# Antibody Fv replacements against a Cro/C1-type HTH protein

The target is a Cro/C1-type HTH DNA-binding domain protein from Fusobacterium.

Target sequence: MDNLDIEKFIKIKCIEKNIKINQLANELNMSRQLMWHHIKKKNKEVLKQVENILNISEGTLKDLKV

Starting Fv, with heavy (H:) and light (L:) chains each numbered sequentially: VH: QVQLQETGGGLVQPGASMKLSCKASGFTFTDNSLYWVRQRPGQGLEWVAWIDLASGATDYNDKVKGRATITRDTSSNTAYLQMSSLTSEDTAVYYCARLSNGIFYWGQGTTVTVSS VL: DIVLTQTPLTLPVSPGQRATISCRASQSVDMDGLSFLQWYQQKPGQPPKLLVYWGTNLESGVPARFSGSGSGTDFTLTIHPVEPEDFATYFCQQIGVSPVTFGGGTKLEIK

The predicted pose of the binder on its target:
């Protein structure tokens, strides 16, 4: 398997969970652009919310590369 | 070892119901989503139902909507497929498959035969 | 739903020859430069066995005579040279766009 960066990992999880990227952003009450900005900056609160919405084990996203 | 084992297949009469089980081991059950996929004799693969094992969210192929129910029991690491009003078109091998990194990991399958 | 069209439906070949199997998707299955298309081998009475993932990546333990190529909507599985154990049915699968869909299969037969 190729190593997955945080953005690809989240996109794959969205596919697996049948959640569209726009749905994820809407759940966070932000635009897609702002959502990706916070994810790439590893904003702790946004990563925690993404983990919760996608049922990803807590702390997984912080260890992924950008 | 990651394993998925389907049970519950067999011979059923038209119009009857069936309930298939998929017992999982070797991975954290609720970290995954799971599909039931069937293969009719001599034909290709067709998804039947999907479940997010954590949330319980479900989706169904239109061909089985209204007569299929996918469920899970997180205490026993088991997913189920229940279908009613069976016809000869439902005769197939039924697989469960977990989804990890966008790849299916398949069970061994259980055969359902709907005889006229 | 994305329709995956495999050709041919039946492919007679002799051992030692090249087999080429096509899978065409009704719309792109790519996401960020990755093609979410898999190839599986299936023998009677067995579940599908993964050969190629994400269009071109050979699964560990799969012989190098298997290869996947293509992107977007057009994908190819190539077997060269064909060995006696390769006579089986081959399926493509996509997960790039929900719901998951499968090709109809190509039966590789001894000529």
């Amino acid at each position: 398997m190729d190593n997955l960066d945080i953005e690809k990992f989240i996109k794959i999880k969205c596919i697996e969970k049948n959640i569209k990227i726009n749905q994820l952003a809407n759940e966070l009450n932000m635009s897609r652009q702002l959502m990706w900005h916070h994810i790439k900056k590893k904003n702790k609160e946004v990563l925690k919310q993404v983990e919760n919405i996608l049922n990803i084990s807590e702390g997984t996203l912080k260890d992924l590369k950008v | 070892q990651v394993q998925l084992q389907e049970t519950g297949g067999g011979l059923v009469q038209p119009g009857a119901s069936m309930k298939l089980s998929c017992k999982a081991s070797g991975f954290t059950f609720t970290d995954n989503s799971l599909y039931w996929v069937r293969q009719r004799p001599g034909q290709g693969l067709e998804w039947v139902a999907w479940i997010d094992l954590a949330s319980g969210a479900t989706d169904y192929n239109d061909k089985v909507k209204g007569r299929a129910t996918i469920t899970r029991d997180t205490s026993s690491n088991t997913a189920y497929l229940q279908m009613s009003s069976l016809t000869s078109e439902d005769t197939a091998v039924y697989y469960c498959a977990r989804l990890s990194n966008g790849i299916f990991y398949w069970g061994q399958g259980t055969t359902v035969t709907v005889s006229s | 739903d994305i329709v995956l069209t495999q050709t041919p439906l039946t492919l007679p070949v002799s051992p030692g020859q090249r087999a080429t199997i096509s899978c065409r998707a009704s719309q792109s299955v790519d996401m960020d430069g990755l093609s979410f298309l898999q190839w599986y081998q299936q023998k009677p009475g067995q579940p599908p066995k993964l050969l190629v993932y994400w269009g071109t990546n050979l699964e560990s333990g799969v012989p190098a005579r298997f290869s996947g190529s293509g992107s977007g909507t057009d994908f190819t599985l190539t077997i060269h040279p064909v060995e006696p154990e390769d006579f089986a049915t081959y399926f493509c699968q996509q997960i790039g766009v929900s719901p998951v869909t499968f090709g109809g299969g190509t039966k590789l037969e001894i000529k």

All structures and outcomes described here are computed predictions, and none comes from an experiment.

## Round 1. H:S55L

H:S55L replaces a CDR-H2 serine that makes no consistent contact with the target. The replacement is predicted to be tolerated, and the starting design remains the parent. Leucine also fails to engage the target, which probably explains why its added bulk matters little.

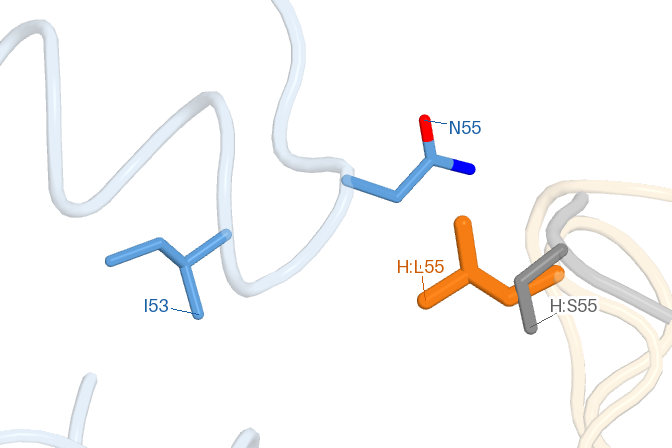
H:S55L near target I53 and N55, with the old side chain in gray, the new one in orange and target residues in blue. The close-ups each come from a single predicted structure, whose polar contacts are dashed; the text follows the consensus of the predictions, so the two can differ.

## Round 2. L:Y53R

Framework residue L:Y53, here changed to arginine, lies against target M1 and hydrogen-bonds to its backbone. The predicted effect is neutral, and the parent stays. Arginine still rests against M1 but lacks the hydrogen bond, suggesting that this bond is dispensable.

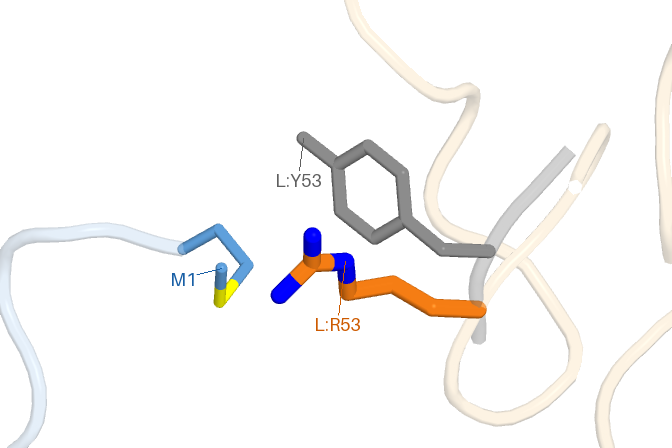
L:Y53R beside target M1.

## Round 3. H:D31G

H:D31G removes an acidic CDR-H1 side chain with no regular partner on the target. It is predicted to be tolerated and is not kept. Glycine finds no partner either. Elsewhere, L:D32 gains packing and a hydrogen bond from its backbone to target K8, without evident benefit.

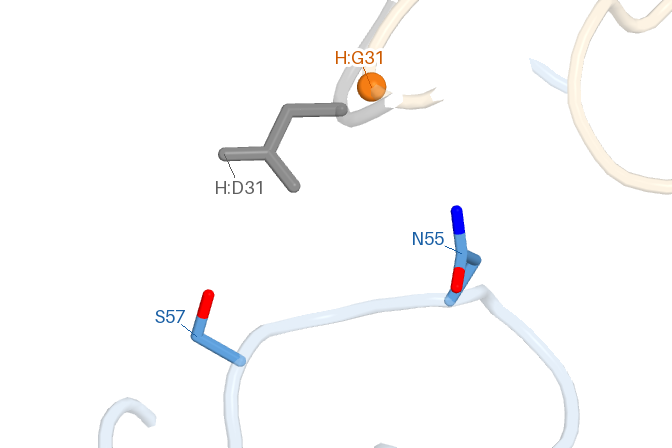
H:D31G with target N55 and S57.

## Round 4. L:D32L

L:D32L puts leucine in place of a CDR-L1 aspartate that rests against target K11 and forms a salt bridge with it, while lying near the like-charged E7. The replacement is predicted to be damaging and is dropped. The variant cannot be placed reliably on the target, so its contacts are unknown. Losing the salt bridge may cost more than relieving the repulsion gains.

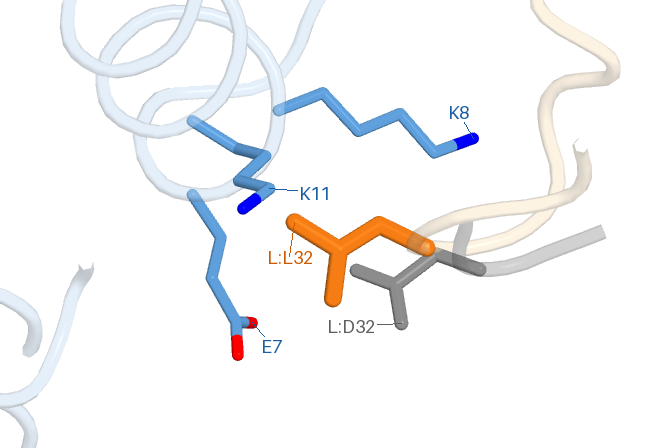
L:D32L with target E7, K8 and K11.

## Round 5. L:S98Y

In CDR-L3, L:S98Y replaces a serine that hydrogen-bonds to target N18. Tyrosine is predicted to be tolerated, leaving the parent unchanged. It trades the hydrogen bond for packing against N18, while L:M31 gains contact with target I12 and L:D32 with target K8. These gains may roughly offset the lost bond.

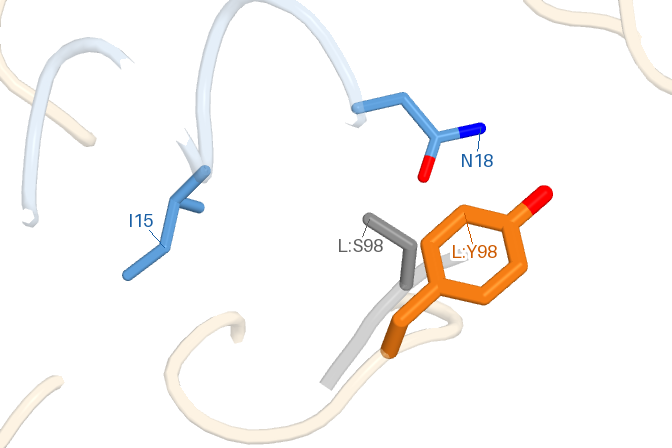
L:S98Y near target I15 and N18.

## Round 6. H:A57R

H:A57R introduces arginine at a CDR-H2 position where alanine has no lasting target contact. The replacement is predicted to be advantageous, and the variant becomes the parent. H:R57 hydrogen-bonds to the backbone of target K17. Its long side chain probably brings a donor within reach of a carbonyl near the end of the target helix.

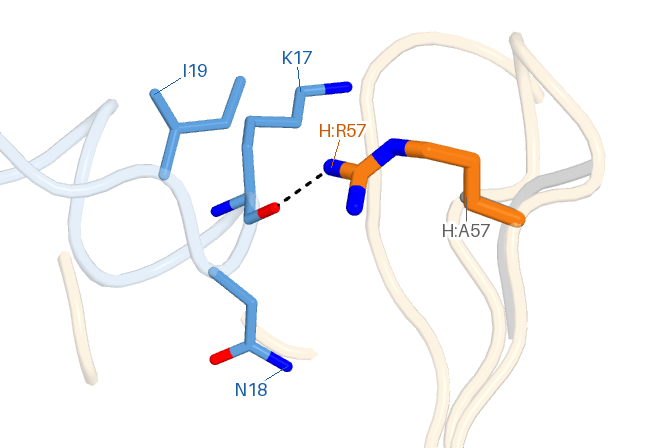
H:A57R with target K17, N18 and I19.

## Round 7. H:R57L

H:R57L exchanges that arginine, with its bond to the target K17 backbone, for leucine. This is predicted to be damaging, so arginine is retained. Leucine, like alanine, makes no consistent contact. The comparison suggests that reach and hydrogen bonding matter here, and that nonpolar bulk cannot substitute.

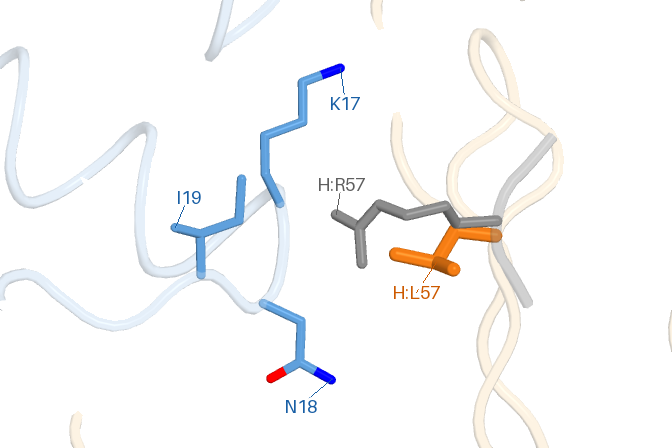
H:R57L with target K17, N18 and I19.

## Round 8. L:M31L

L:M31L alters a CDR-L1 methionine that sits against target K11 and I15. The prediction shows no appreciable change, and the parent stands. Leucine preserves both contacts and adds target I21, so either hydrophobic side chain appears to suit this patch.

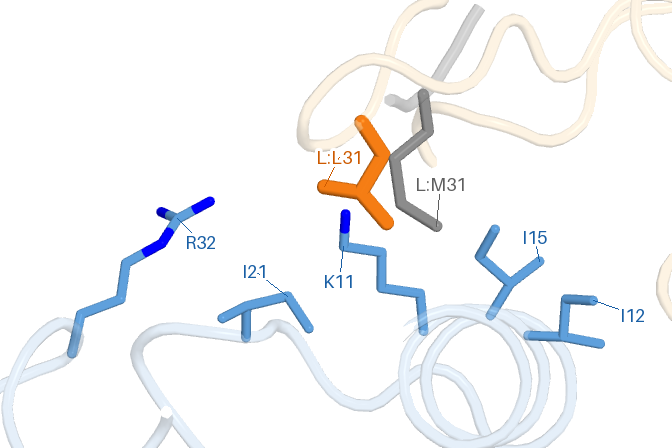
L:M31L among target K11, I12, I15, I21 and R32.

## Round 9. H:T30W/H:G102A

This round combines H:T30W in CDR-H1 with H:G102A in CDR-H3. The threonine only grazes target K17, and the glycine backbone hydrogen-bonds to target E16. Together the replacements are predicted to be advantageous, and both are carried forward.

H:W30 has no persistent target contact, and H:A102 keeps the backbone bond. Nearby, H:W50 gains a hydrogen bond to the target E16 backbone, and H:D52 now lies against target K17. The pair may help indirectly by adjusting how the heavy-chain loops sit, but neither replacement can be credited alone.

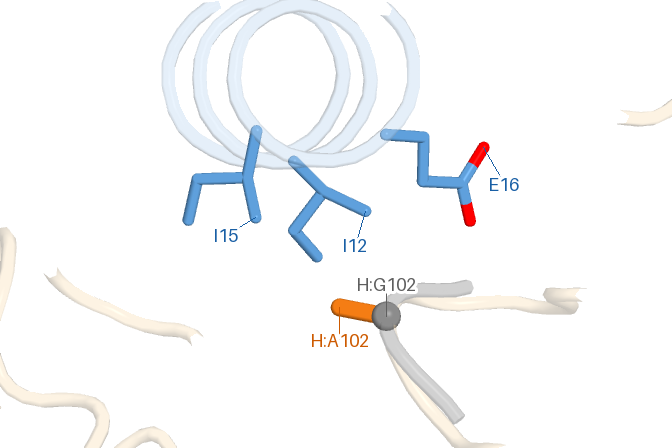
H:G102A with target I12, I15 and E16.

## Round 10. H:D52E/L:G96N

H:D52E lengthens the CDR-H2 aspartate that contacts target K17 through packing and a salt bridge. L:G96N adds a side chain where CDR-L3 brushes target I15. The combination is predicted to be damaging and is discarded.

Both new residues keep the old contacts, but their surroundings change. H:W50 loses its packing against target K17, and both H:W50 and H:A102 lose hydrogen bonds to target E16. New bonds link H:D31 to target K17 and H:S33 to target E16 and N18. The extra bulk may force a less favorable fit, though either replacement could be responsible.

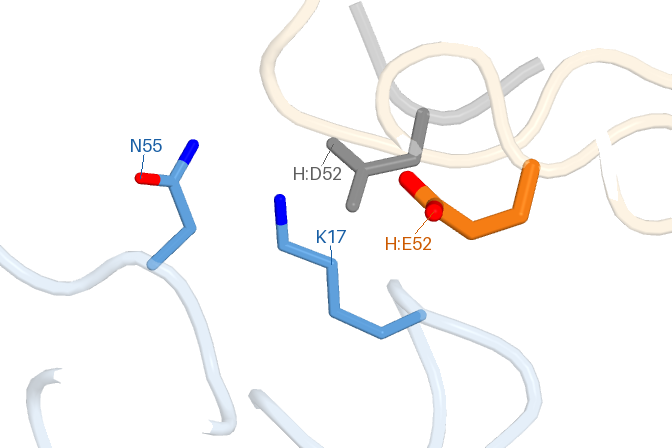
H:D52E near target K17 and N55.

## Round 11. H:S100T

H:S100T adds a methyl group to a CDR-H3 serine in marginal contact with target E16. Threonine is predicted to be tolerated but is not adopted. It stays just as peripheral to E16, and a new hydrogen bond between H:D31 and target S57 brings no apparent gain.

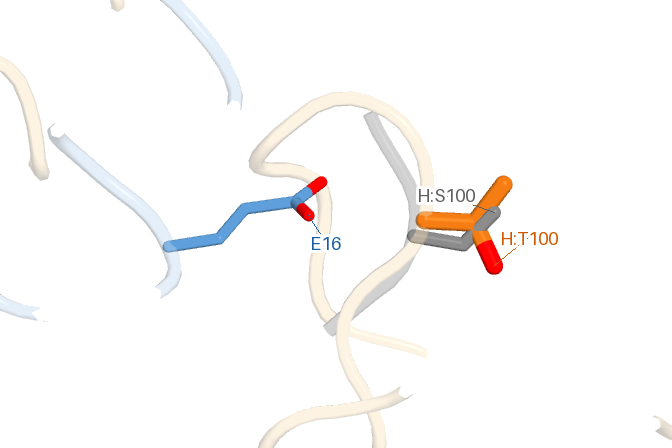
H:S100T beside target E16.

## Round 12. H:Y35W

H:Y35W enlarges a CDR-H1 aromatic residue that only skims target N18. The replacement is predicted to be strongly damaging, and tyrosine stays. Tryptophan makes no consistent target contact, and H:W50 loses its bond to the target E16 backbone. The larger ring may crowd neighboring binder residues, but the contacts alone do not explain so large an effect.

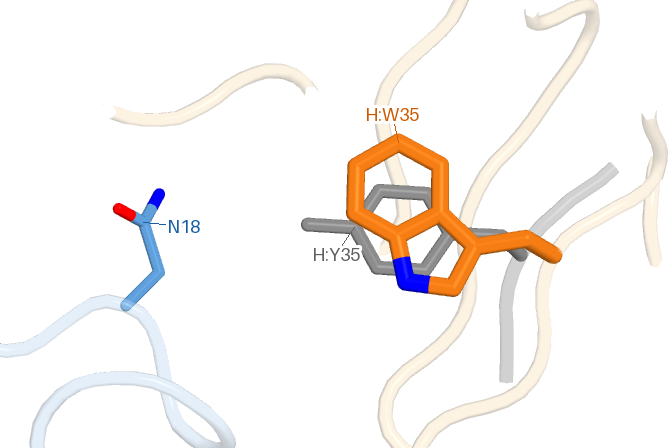
H:Y35W near target N18.

## Round 13. L:L34D

L:L34D places aspartate where a CDR-L1 leucine leans on target K8. This change is predicted to be advantageous and joins the parent. L:D34 lies against both target K8 and K11 and forms salt bridges with them. The lysines sit about one helical turn apart, so a carboxylate probably complements this positive patch better than leucine does.

Other contacts shift as well. The L:M31 backbone bonds to target K11, L:D32 hydrogen-bonds to target W36, and L:F36 meets target K8. H:W50 and H:A102 lose their bonds to target E16, and H:D52 loses its packing against target K17. The light-chain gains appear to outweigh these losses.

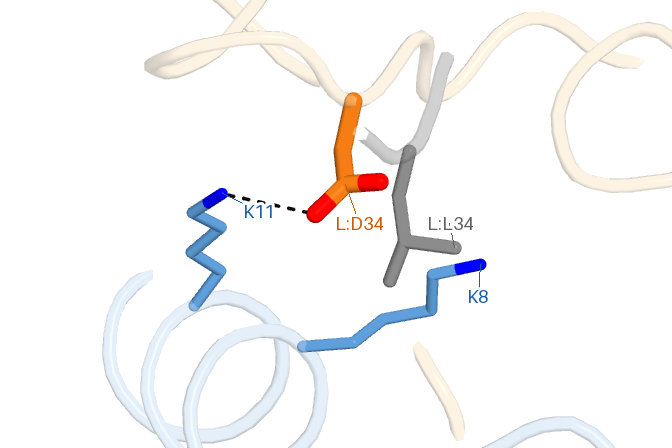
L:L34D with target K8 and K11, the old binder superimposed on the new pose.

## Round 14. H:S100R

H:S100R brings a long, positive side chain to the CDR-H3 position where serine grazes target E16. It is predicted to be tolerated, and the parent is unchanged. Arginine lies near the like-charged target K13 and forms no salt bridge with E16, which may be why it offers no benefit.

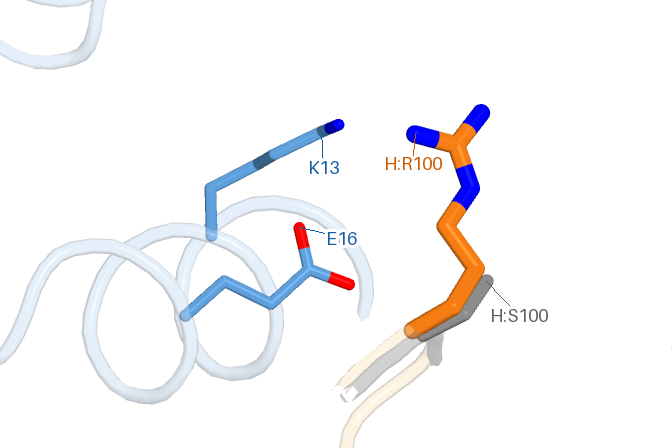
H:S100R with target K13 and E16.

## Round 15. L:M31L

L:M31L recurs in a parent whose methionine contacts target K11, I15 and I21 and bonds to K11 through its own backbone. Again the predicted effect is neutral, and methionine is retained. Leucine reproduces all these contacts, as expected for nonpolar packing and a bond that needs no particular side chain.

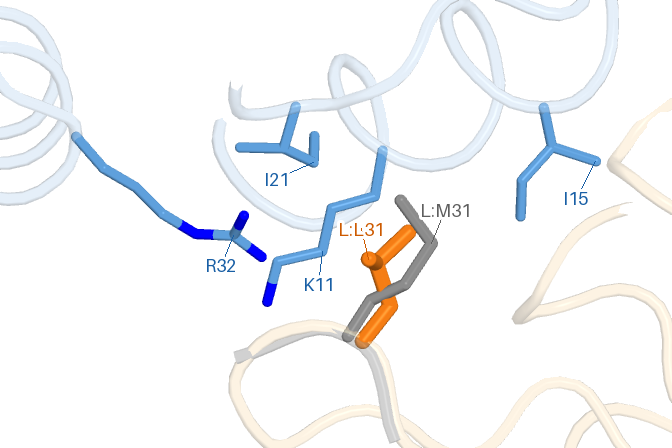
L:M31L with target K11, I15, I21 and R32.

## Round 16. L:I95L

L:I95L moves the branch point of a CDR-L3 side chain that presses against target I15. The replacement is predicted to be damaging and is not kept. Leucine still touches I15, and H:A102 gains contact with target I12, so the contacts do not account for the result. The beta-branched shape of isoleucine may simply fit better.

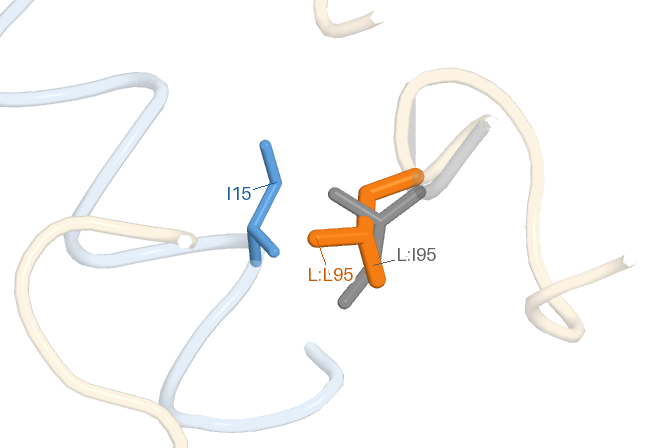
L:I95L beside target I15.

## Round 17. H:I103V

H:I103V shortens a CDR-H3 isoleucine that rests on target M1. Valine is predicted to be tolerated, without displacing the parent. It maintains the M1 contact, suggesting that the extra carbon contributes little.

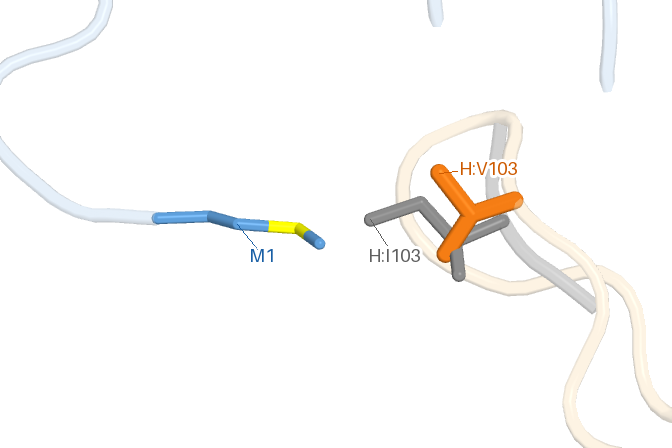
H:I103V beside target M1.

## Round 18. H:I103V/L:M31L

H:I103V/L:M31L replaces both the isoleucine against target M1 and the methionine against target K11, I15 and I21. Like each replacement alone, the pair is predicted to be tolerated, and the parent stays. The packing and the backbone bond to K11 persist, and H:A102 adds contact with target I12. Both sites seem to accept similar hydrophobic residues.

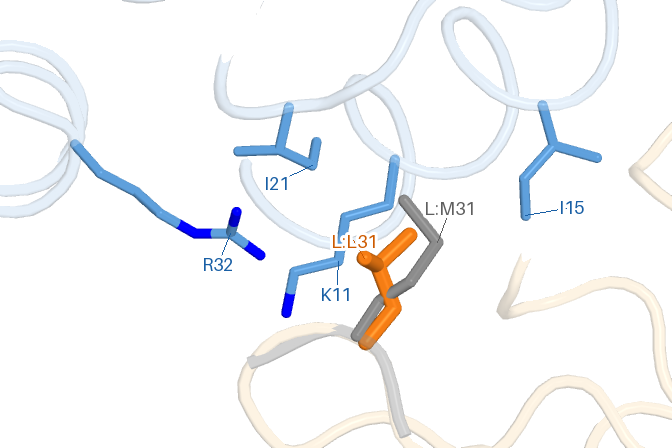
L:M31L among target K11, I15, I21 and R32.

## Final design

The best design is the parent established in round 13, carrying H:T30W/H:A57R/H:G102A/L:L34D. Relative to the start, this set is predicted to be strongly advantageous, and its interface is modelled with confidence.

Final sequence: VH: QVQLQETGGGLVQPGASMKLSCKASGFTFWDNSLYWVRQRPGQGLEWVAWIDLASGRTDYNDKVKGRATITRDTSSNTAYLQMSSLTSEDTAVYYCARLSNAIFYWGQGTTVTVSS VL: DIVLTQTPLTLPVSPGQRATISCRASQSVDMDGDSFLQWYQQKPGQPPKLLVYWGTNLESGVPARFSGSGSGTDFTLTIHPVEPEDFATYFCQQIGVSPVTFGGGTKLEIK

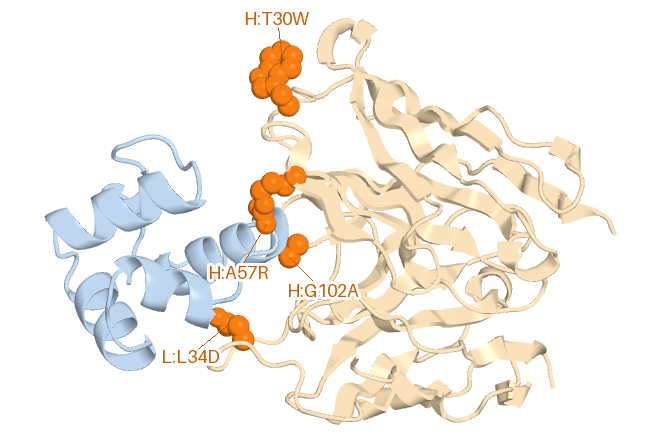
The final complex, with the target in pale blue, the binder in pale orange and side chains that differ from the start as orange spheres.

## What this target wants from a binder

The predictions favor acidic CDR-L1 residues facing the target's basic side chains. L:D34 pairs with target K8 and K11, while L:D32 engages target R32 and W36 in the final model. Around the end of the target helix, they favor polar partners: H:R57 for the K17 backbone, H:D52 for the K17 charge, and H:S33 and the H:N101 backbone for E16. H:W50 covers target K17 and N18. H:W30 and H:A102 are supported only as a pair.

Between these polar regions, target I15 is surrounded by hydrophobic L:M31, L:F36, L:I95, H:L99 and H:A102, while L:W54 covers target M1, L4, K8 and I12. Conservative replacements at L:M31, and at H:I103 beside target M1, are predicted to be tolerated, whereas L:I95 is preferred over leucine.

The predictions disfavor leucine in place of the charged L:D32 or H:R57, the combined enlargement H:D52E/L:G96N and, most strongly, tryptophan in place of H:Y35. Even a residue with little target contact can be costly to change.